# Mutating a minibinder against monooxygenase ydhR

The target is monooxygenase ydhR from Pseudomonadota.

Target sequence: MIIEIVSFRLPEGTTQEDVLADARAVVAQWQSDPDLIRKHFARAEDGSHAGIYIWPSREAAQRAHDADWIARFQARTGTVPSFSYFDVFMLIDNEAGTVREFPID

Starting binder sequence: SKEEKARRERFKLAMEKEKIVNSGEKLSAEEIKKLVERLFKIVENMPPEEAEKAVKNGMVFFTAILKKNPDVANEVKKFLAEKYLKFASQ

Predicted structure:
Amino acid sequence: MIIEIVSFRLPEGTTQEDVLADARAVVAQWQSDPDLIRKHFARAEDGSHAGIYIWPSREAAQRAHDADWIARFQARTGTVPSFSYFDVFMLIDNEAGTVREFPID
Amino acid sequence: SKEEKARRERFKLAMEKEKIVNSGEKLSAEEIKKLVERLFKIVENMPPEEAEKAVKNGMVFFTAILKKNPDVANEVKKFLAEKYLKFASQ
Repeated sequence: MIIEIVSFRLPEGTTQEDVLADARAVVAQWQSDPDLIRKHFARAEDGSHAGIYIWPSREAAQRAHDADWIARFQARTGTVPSFSYFDVFMLIDNEAGTVREFPID
Repeated sequence: SKEEKARRERFKLAMEKEKIVNSGEKLSAEEIKKLVERLFKIVENMPPEEAEKAVKNGMVFFTAILKKNPDVANEVKKFLAEKYLKFASQ
């Protein structure tokens, strides 16, 4: 299990309404992804944005965020996204009432 | 400003094209040509360097759309080339 953070800054003058409209445009893509466990669309305190993804593996993340996806993202937003990856070794889920452990390969 | 409005319209068009790429719906040549015409109308209100970048970025989306619509790809590519040549000759 991994966390992927895709960070970017949209052009000056982009409103939060524009950001929400952009997010709505990709809902079907992420709902239909066979591997994606969860995605949060988030705004940082400094006004930059992130997609925060929970994937079962790094391969699943890289299949979704392939070269074509990156090219379209750059063409749409005018920005190069940055990617950060975290191997999840333990999860406390208070909504489910569970603690899960994951082997790090 | 006229430039600021053009940038917002370009972004809206890019969002629409991304949705099309992900939808799985087939498009007619006429429908794709309308998207091409929108792009070239939008860039008329941009500085030349910015307009050229917007056209090149738009081609990324048209390439993706045409991969999903192979039956009309040759007709649309010809239309795109004609629009690009007119744009580049200015």

Nothing here has been measured: the structures and all effects on binding are a model's predictions.

## Phe11→Leu + Glu18→Phe + Val21→Ser

All three mutations lie in binder helix 1. Phe11 rests against target Asp18, Asp22 and Arg76, while binder Glu18 forms salt bridges with target Arg72 and Arg76, and binder Val21 touches that same Arg72.

The mutant underperforms in silico, so the starting design remains the parent sequence, the best so far and the base for the next mutant. No reliable binding pose emerges. Removing an acid from between two arginines is a plausible cause, but the mutations cannot be judged separately.

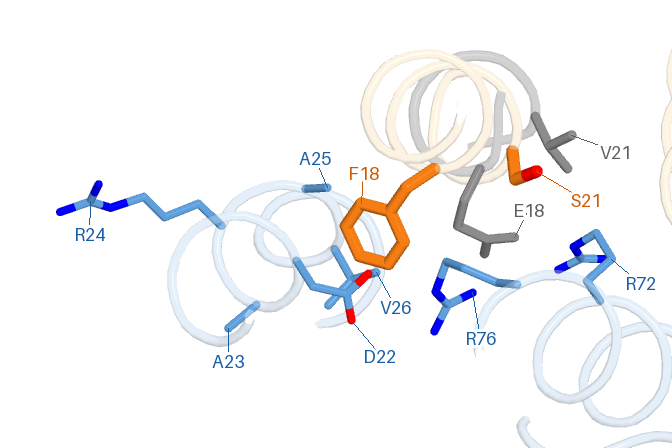
Glu18→Phe and Val21→Ser overlaid on the parent's pose near target Arg72 and Arg76, with old side chains gray, new ones orange and target residues blue. Dashes in these pictures mark polar contacts in a single prediction; the description keeps to bonds found in a majority of the models.

## Arg8→Val + Phe11→Leu

In helix 1, binder Arg8 pairs with target Asp18, which the binder's Phe11 ring also touches. This mutant underperforms in silico and is dropped. The model cannot place it with confidence, perhaps because two smaller aliphatic side chains supply neither the charge nor the broad, flat face of the originals.

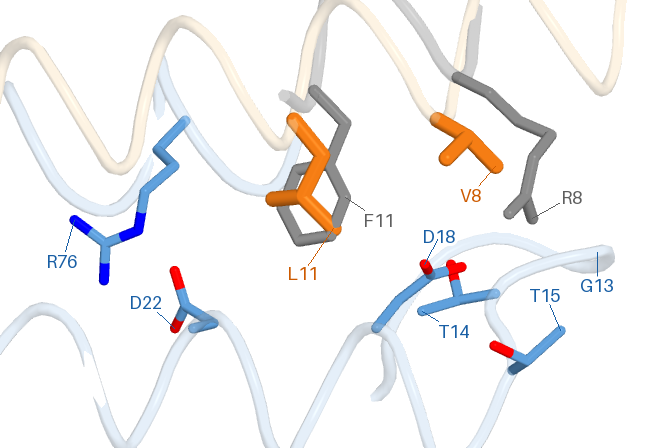
Arg8→Val and Phe11→Leu near target Asp18, Asp22 and Arg76.

## Arg10→Leu + Phe11→Glu

Binder Arg10 hydrogen-bonds to the backbone of target Ala75 and Arg76, and its neighbor Phe11 lies against target Asp18, Asp22 and Arg76. In silico the pair underperforms, leaving the parent sequence in place. The pose is uncertain, but a glutamate beside two target aspartates would be expected to meet repulsion.

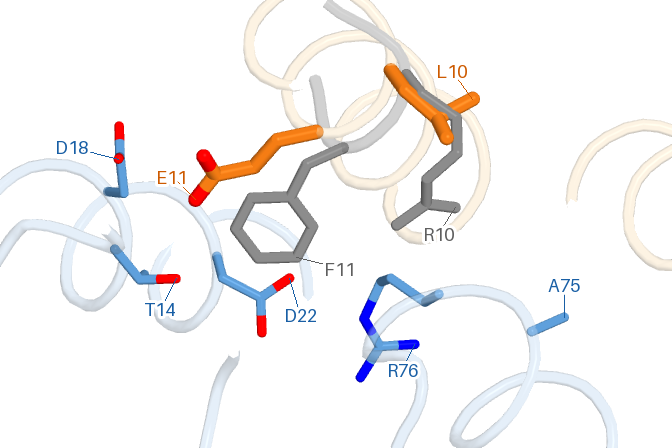
Arg10→Leu and Phe11→Glu overlaid on the parent's pose, with target Asp18, Asp22, Ala75 and Arg76.

## Met15→His + Glu18→Asn

Binder Met15 covers target Ala21 and Asp22, and one turn along, binder Glu18 bridges to the target arginines. The mutant underperforms in silico and is set aside. It has no dependable pose to inspect. Histidine may be too polar for the patch at Ala21, and neutral asparagine cannot form salt bridges.

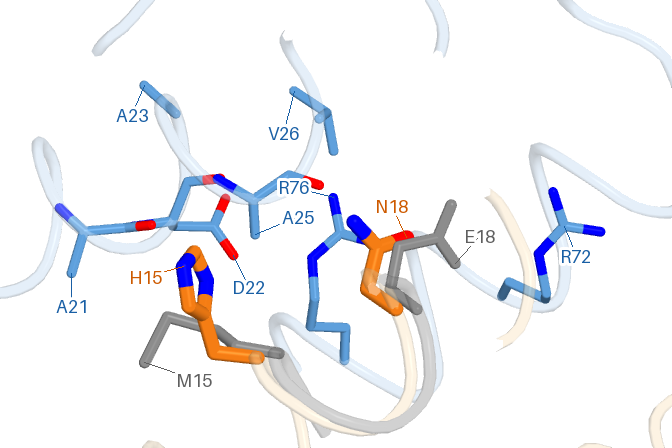
Met15→His and Glu18→Asn overlaid on the parent's pose, with target Ala21, Asp22, Arg72 and Arg76.

## Met15→Tyr + Phe61→Thr

Met15, in binder helix 1, touches target Ala21 and Asp22, while Phe61, in binder helix 3, meets target Arg72, Ala75 and Arg76. The combination underperforms in silico and is not kept. Its placement is unresolved. Threonine may be too short to fill the ring's space, or tyrosine too bulky at position 15.

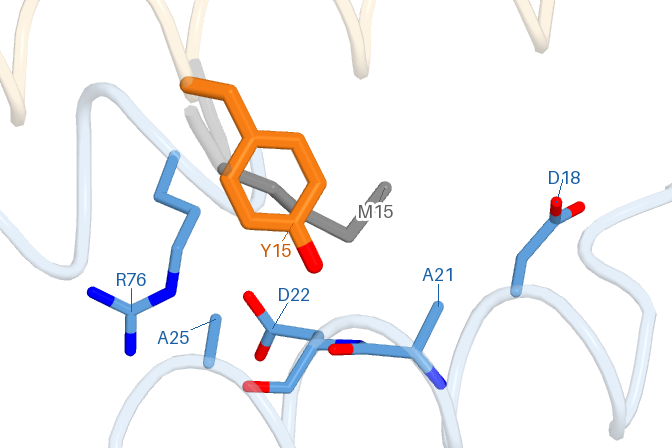
Met15→Tyr near target Ala21, Asp22 and Ala25.

## Lys12→Arg + Met15→Ile + Pro48→Lys

Of these binder residues, only Met15 has steady partners, target Ala21 and Asp22. Lys12 in helix 1 and Pro48 in helix 3 have none. The mutant outperforms in silico and becomes the parent sequence.

Arg12 forms a salt bridge with target Asp18, Ile15 keeps the methionine's contacts, and binder Phe11 now reaches target Thr14. Lys48 makes no lasting contact. The added charge pair and a less flexible hydrophobic side chain could both help, though neither is tested alone.

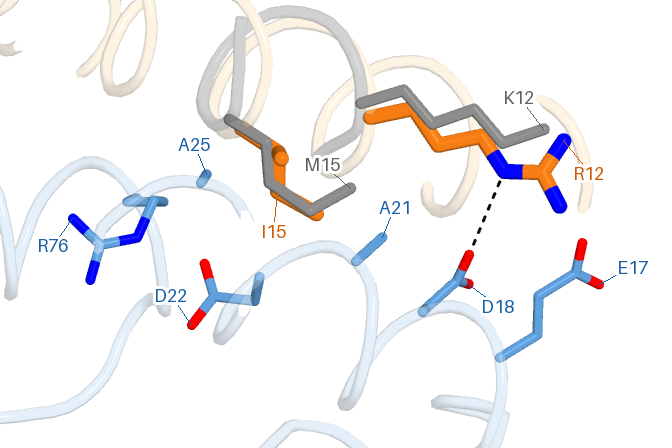
Lys12→Arg and Met15→Ile with target Asp18, Ala21 and Asp22.

## Arg8→Thr + Val21→Asp + Asn57→Ile

Binder Arg8 pairs with target Asp18, binder Val21 touches target Arg72, and Asn57 in binder helix 3 lies against target Ala75. The mutant underperforms by a wide margin in silico and is discarded. With no trustworthy pose, contacts cannot tell us which mutation does the damage.

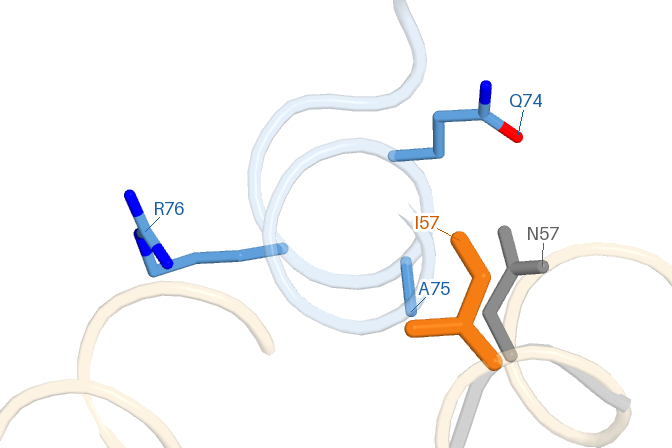
Asn57→Ile overlaid on the parent's pose beside target Gln74, Ala75 and Arg76.

## Phe11→Leu + Asn22→Val

Binder Phe11 spans target Thr14, Asp18, Asp22 and Arg76, and binder Asn22 hydrogen-bonds to target Gln29. In silico this mutant underperforms severely, and the parent sequence stands. No clear pose is found. Valine's side chain cannot hydrogen-bond, and leucine probably covers less surface than the ring. Leu11 recurs in unfavorable mutants, although never on its own.

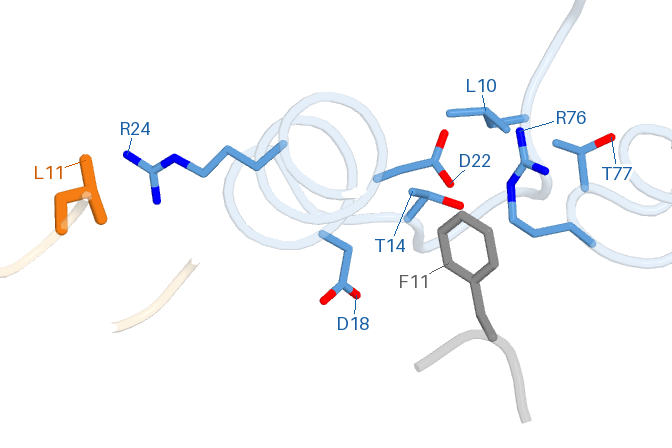
Phe11→Leu overlaid on the parent's pose among target Thr14, Asp18, Asp22 and Arg76.

## Arg8→Ala + Asn57→Asp

The binder's Arg8 bridges to target Asp18, and its Asn57 touches target Ala75. The mutant greatly underperforms in silico and is rejected. The model settles on no pose. Both mutations make the binder more negative, which may suit the acidic part of this site poorly.

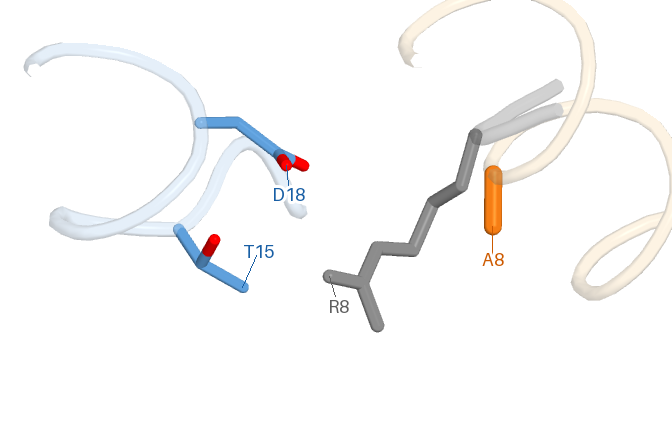
Arg8→Ala overlaid on the parent's pose near target Thr15 and Asp18.

## Arg10→Trp + Val21→Met + Phe61→Gln

Binder Arg10 bonds to the backbone of target Ala75 and Arg76, binder Val21 touches target Arg72, and binder Phe61 lies across all of them. The mutant underperforms in silico and is not carried forward.

Trp10 and Gln61 contact only target Arg76, and Met21 just grazes target Arg72. Elsewhere, binder Val60 loses target Ala71, while binder Glu18 gains target Val26. Thinner nonpolar coverage of the target helix bearing the arginines is a likely cost.

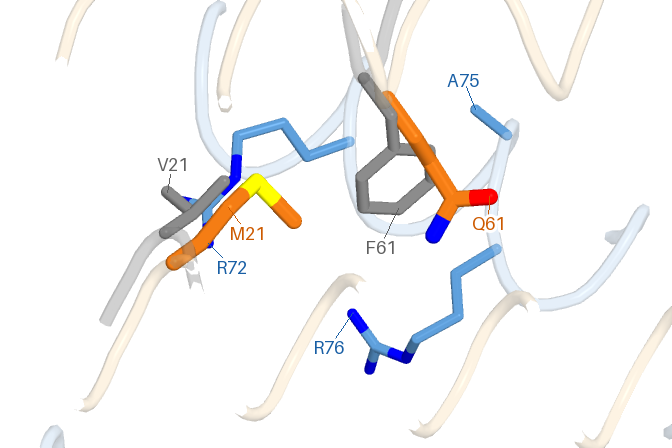
Val21→Met and Phe61→Gln with target Arg72, Ala75 and Arg76.

## Phe61→Leu + Asn69→Gln

Binder Phe61 sits against target Arg72, Ala75 and Arg76, whereas Asn69, in a binder loop, has no stable partner. The mutant outperforms by a wide margin in silico and takes over as the parent sequence.

Leu61 keeps the ring's partners, and Gln69 stays unengaged. Binder Ala64 now meets target Arg72 as binder Val60 loses target Ala71, and binder Asn22 moves its hydrogen bond from target Gln29 to the backbone of target Ala25. Leucine may let helix 3 seat more snugly while remaining hydrophobic, though a contribution from the loop cannot be excluded.

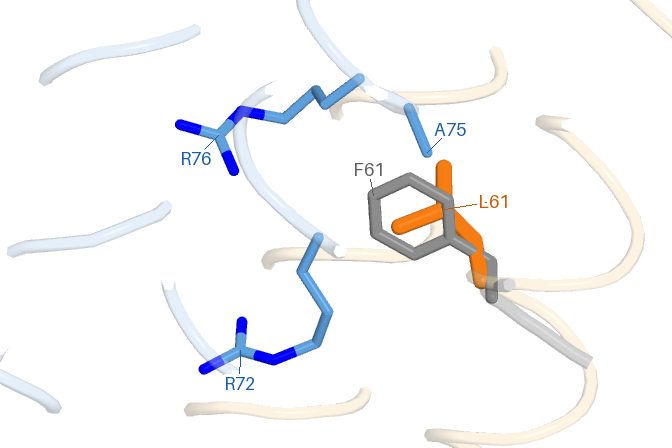
Phe61→Leu with target Arg72, Ala75 and Arg76.

## Arg10→Val + Glu18→Trp

Binder Arg10 bonds to the target backbone, and binder Glu18 pairs with target Arg72 and Arg76. In silico the mutant underperforms heavily, so it is dropped. It yields no credible pose. Tryptophan is a reasonable suspect, since it puts a large neutral ring where an acid balanced the arginines.

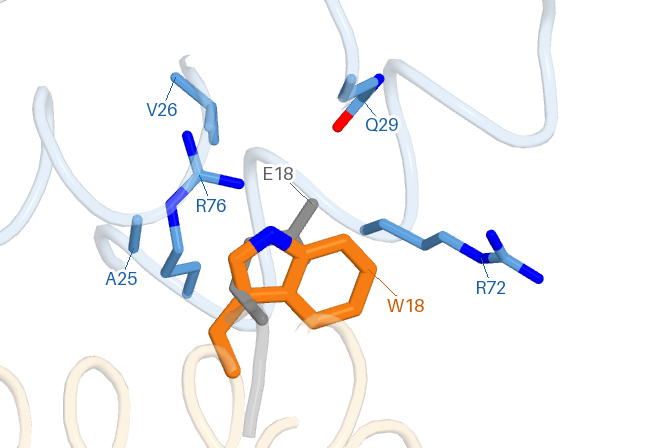
Glu18→Trp near target Val26, Arg72 and Arg76.

## Arg10→Tyr + Lys19→Ile

In helix 1, binder Arg10 bonds to the backbone of target Ala75 and Arg76, and binder Lys19 leans on target Ala25. The mutant performs about the same in silico, and the parent sequence is retained.

Tyr10 keeps the bond to Ala75, and Ile19 still touches Ala25. Binder Arg8 regains a salt bridge to target Asp18 that this parent lacks, and binder Asn22 switches its hydrogen bond back to target Gln29. These look like roughly even trades.

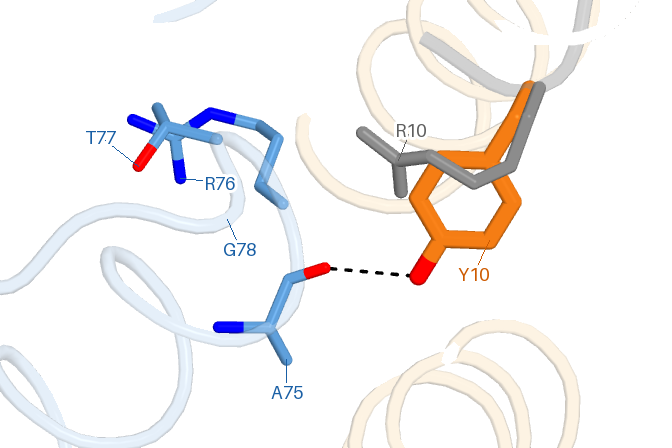
Arg10→Tyr beside target Ala75, Arg76 and Thr77.

## Phe11→Tyr + Lys19→Tyr

Binder Phe11 contacts target Thr14, Asp18, Asp22, Arg76 and Thr77, and binder Lys19 touches target Ala25. This mutant outperforms in silico, and both tyrosines enter the parent sequence.

Tyr11 gives up Thr77 but keeps the other partners and adds a hydrogen bond to target Asp22. Tyr19 stays on Ala25. Binder Arg8 recovers its bridge to target Asp18, and binder Glu18 gains target Val26. A ring that both packs and offers a hydroxyl to an acid is an appealing explanation, but Tyr19 may share the credit.

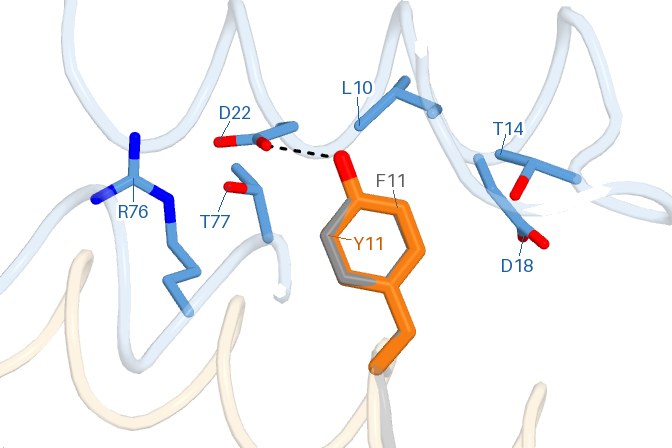
Phe11→Tyr among target Thr14, Asp18, Asp22 and Arg76.

## Lys5→Glu + Arg10→Val

Lys5, early in binder helix 1, has no regular partner, while binder Arg10 bonds to the backbone of target Ala75 and Arg76. In silico the mutant is roughly level with the parent sequence, which stays.

Neither new residue engages the target steadily. Binder Arg8 loses its salt bridge, while binder Tyr11 and Arg12 gain packing against target Thr77 and Asp18, respectively. Arg10 therefore seems dispensable, which points to Trp18 as the trouble in the earlier Val10 mutant.

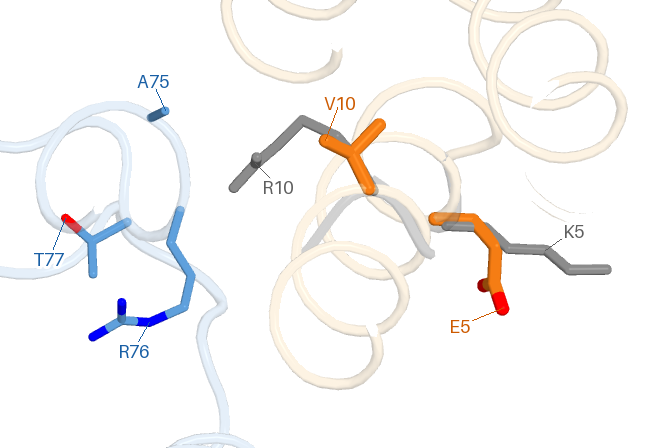
Lys5→Glu and Arg10→Val, with target Ala75, Arg76 and Thr77.

## Ala14→Val + Glu18→Asp + Tyr19→Arg

Binder Ala14 lies against target Arg76, binder Glu18 touches target Val26 and bridges both arginines, and binder Tyr19 covers target Ala25. The mutant underperforms sharply in silico and is discarded.

No firm pose is predicted. Aspartate keeps the charge but may lack the reach, valine may crowd target Arg76, and Arg19 adds positive charge near an already basic patch.

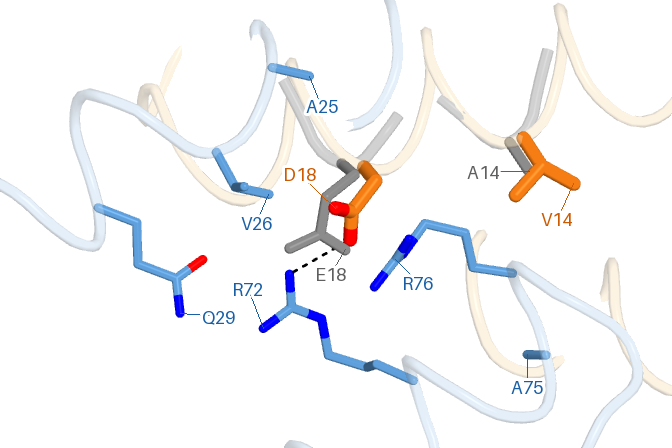
Ala14→Val and Glu18→Asp near target Val26, Arg72 and Arg76.

## Val60→Tyr + Ala64→Gln

In binder helix 3, Val60 currently touches target Ala71, Arg72 and Ala75, and binder Ala64 meets Arg72. The pair underperforms in silico and is not adopted. Tyr60 loses Ala75, Gln64 only brushes Arg72, and binder Leu61 loses that arginine. The larger side chains probably hold helix 3 away from the target.

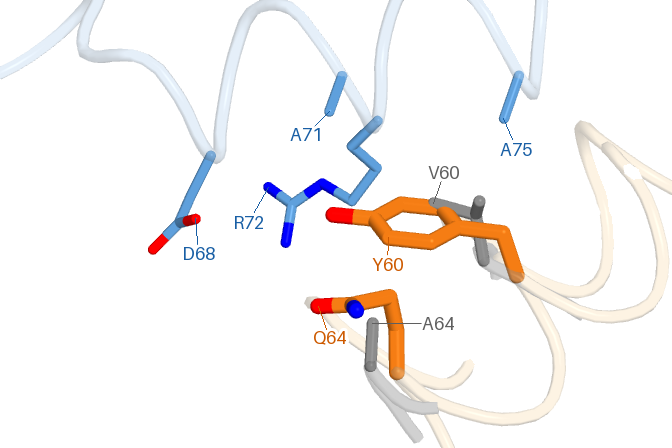
Val60→Tyr and Ala64→Gln with target Asp68, Ala71, Arg72 and Ala75.

## Arg8→Lys + Ile15→Lys

Binder Arg8 hydrogen-bonds to target Thr15 and pairs with target Asp18, while binder Ile15 covers target Ala21 and Asp22. In silico the mutant falls far short, underperforming the parent sequence, which is kept. Its pose is indeterminate. Lysine preserves the charge at position 8, so a charge forced against Ala21 may be the greater problem, though losing arginine's hydrogen-bonding geometry could also matter.

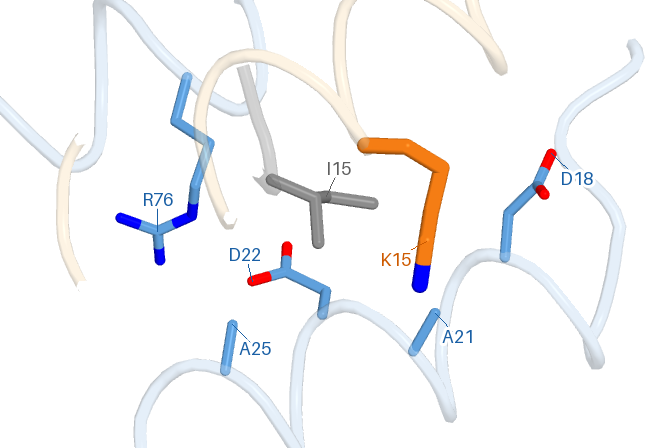
Ile15→Lys overlaid on the parent's pose near target Ala21 and Asp22.

## Val60→Met + Leu61→Trp + Ala64→Asp

Together these residues of binder helix 3 cover target Ala71, Arg72, Ala75 and Arg76. The mutant underperforms drastically in silico and is rejected.

None of the replacements holds a contact. Helix 1 also rearranges its partners, with binder Tyr11 leaving target Asp18 and meeting target Leu10 and Pro11. Added bulk and charge on a close-fitting face seem to displace the binder.

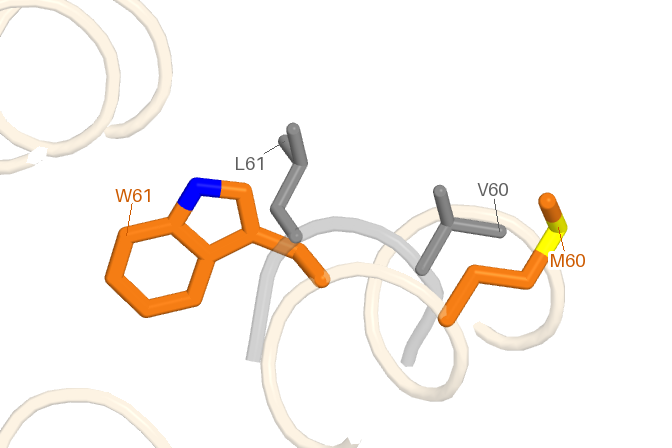
Val60→Met and Leu61→Trp, with the old binder overlaid on the new pose and no target residue near enough to draw.

## The final design

The best design is the parent sequence reached with Phe11→Tyr + Lys19→Tyr, which also carries Lys12→Arg + Met15→Ile + Pro48→Lys and Phe61→Leu + Asn69→Gln. It far outperforms the starting design in silico, and its interface is predicted with confidence.

Final binder sequence: SKEEKARRERYRLAIEKEYIVNSGEKLSAEEIKKLVERLFKIVENMPKEEAEKAVKNGMVLFTAILKKQPDVANEVKKFLAEKYLKFASQ

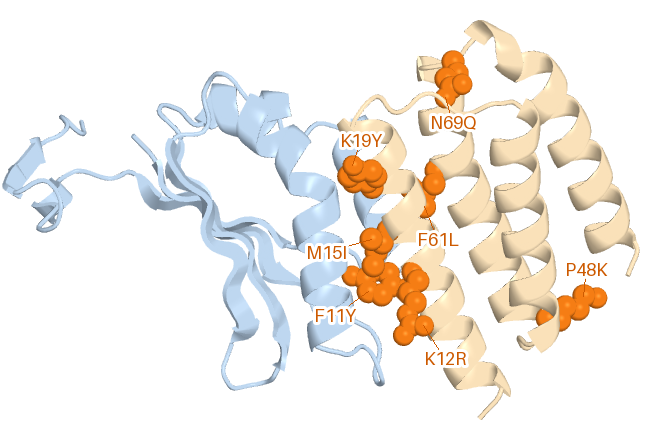
The final complex, with the target pale blue, the binder pale orange and side chains that differ from the start as orange spheres.

## What this target wants from a binder

The predictions favor an interface carried by binder helices 1 and 3, although each preference is inferred from mutations made in groups. On helix 1, they favor arginines at 8 and 12 facing target Asp18, and an aromatic ring at 11, especially a tyrosine that can bond to target Asp22. They also favor a small residue at 14, a hydrophobic one such as isoleucine at 15, and glutamate at 18 to pair with target Arg72 and Arg76. Binder Tyr19 and Asn22 complete this face around target Ala25, while position 10 tolerates variety.

On helix 3, the favored surface is compact and nonpolar, with valine at 60, leucine at 61 and alanine at 64, alongside the retained Asn57. The predictions argue against enlarging that surface, making position 61 polar, removing the ring at 11, placing a positive charge at 15, or replacing binder Glu18, even with another acid.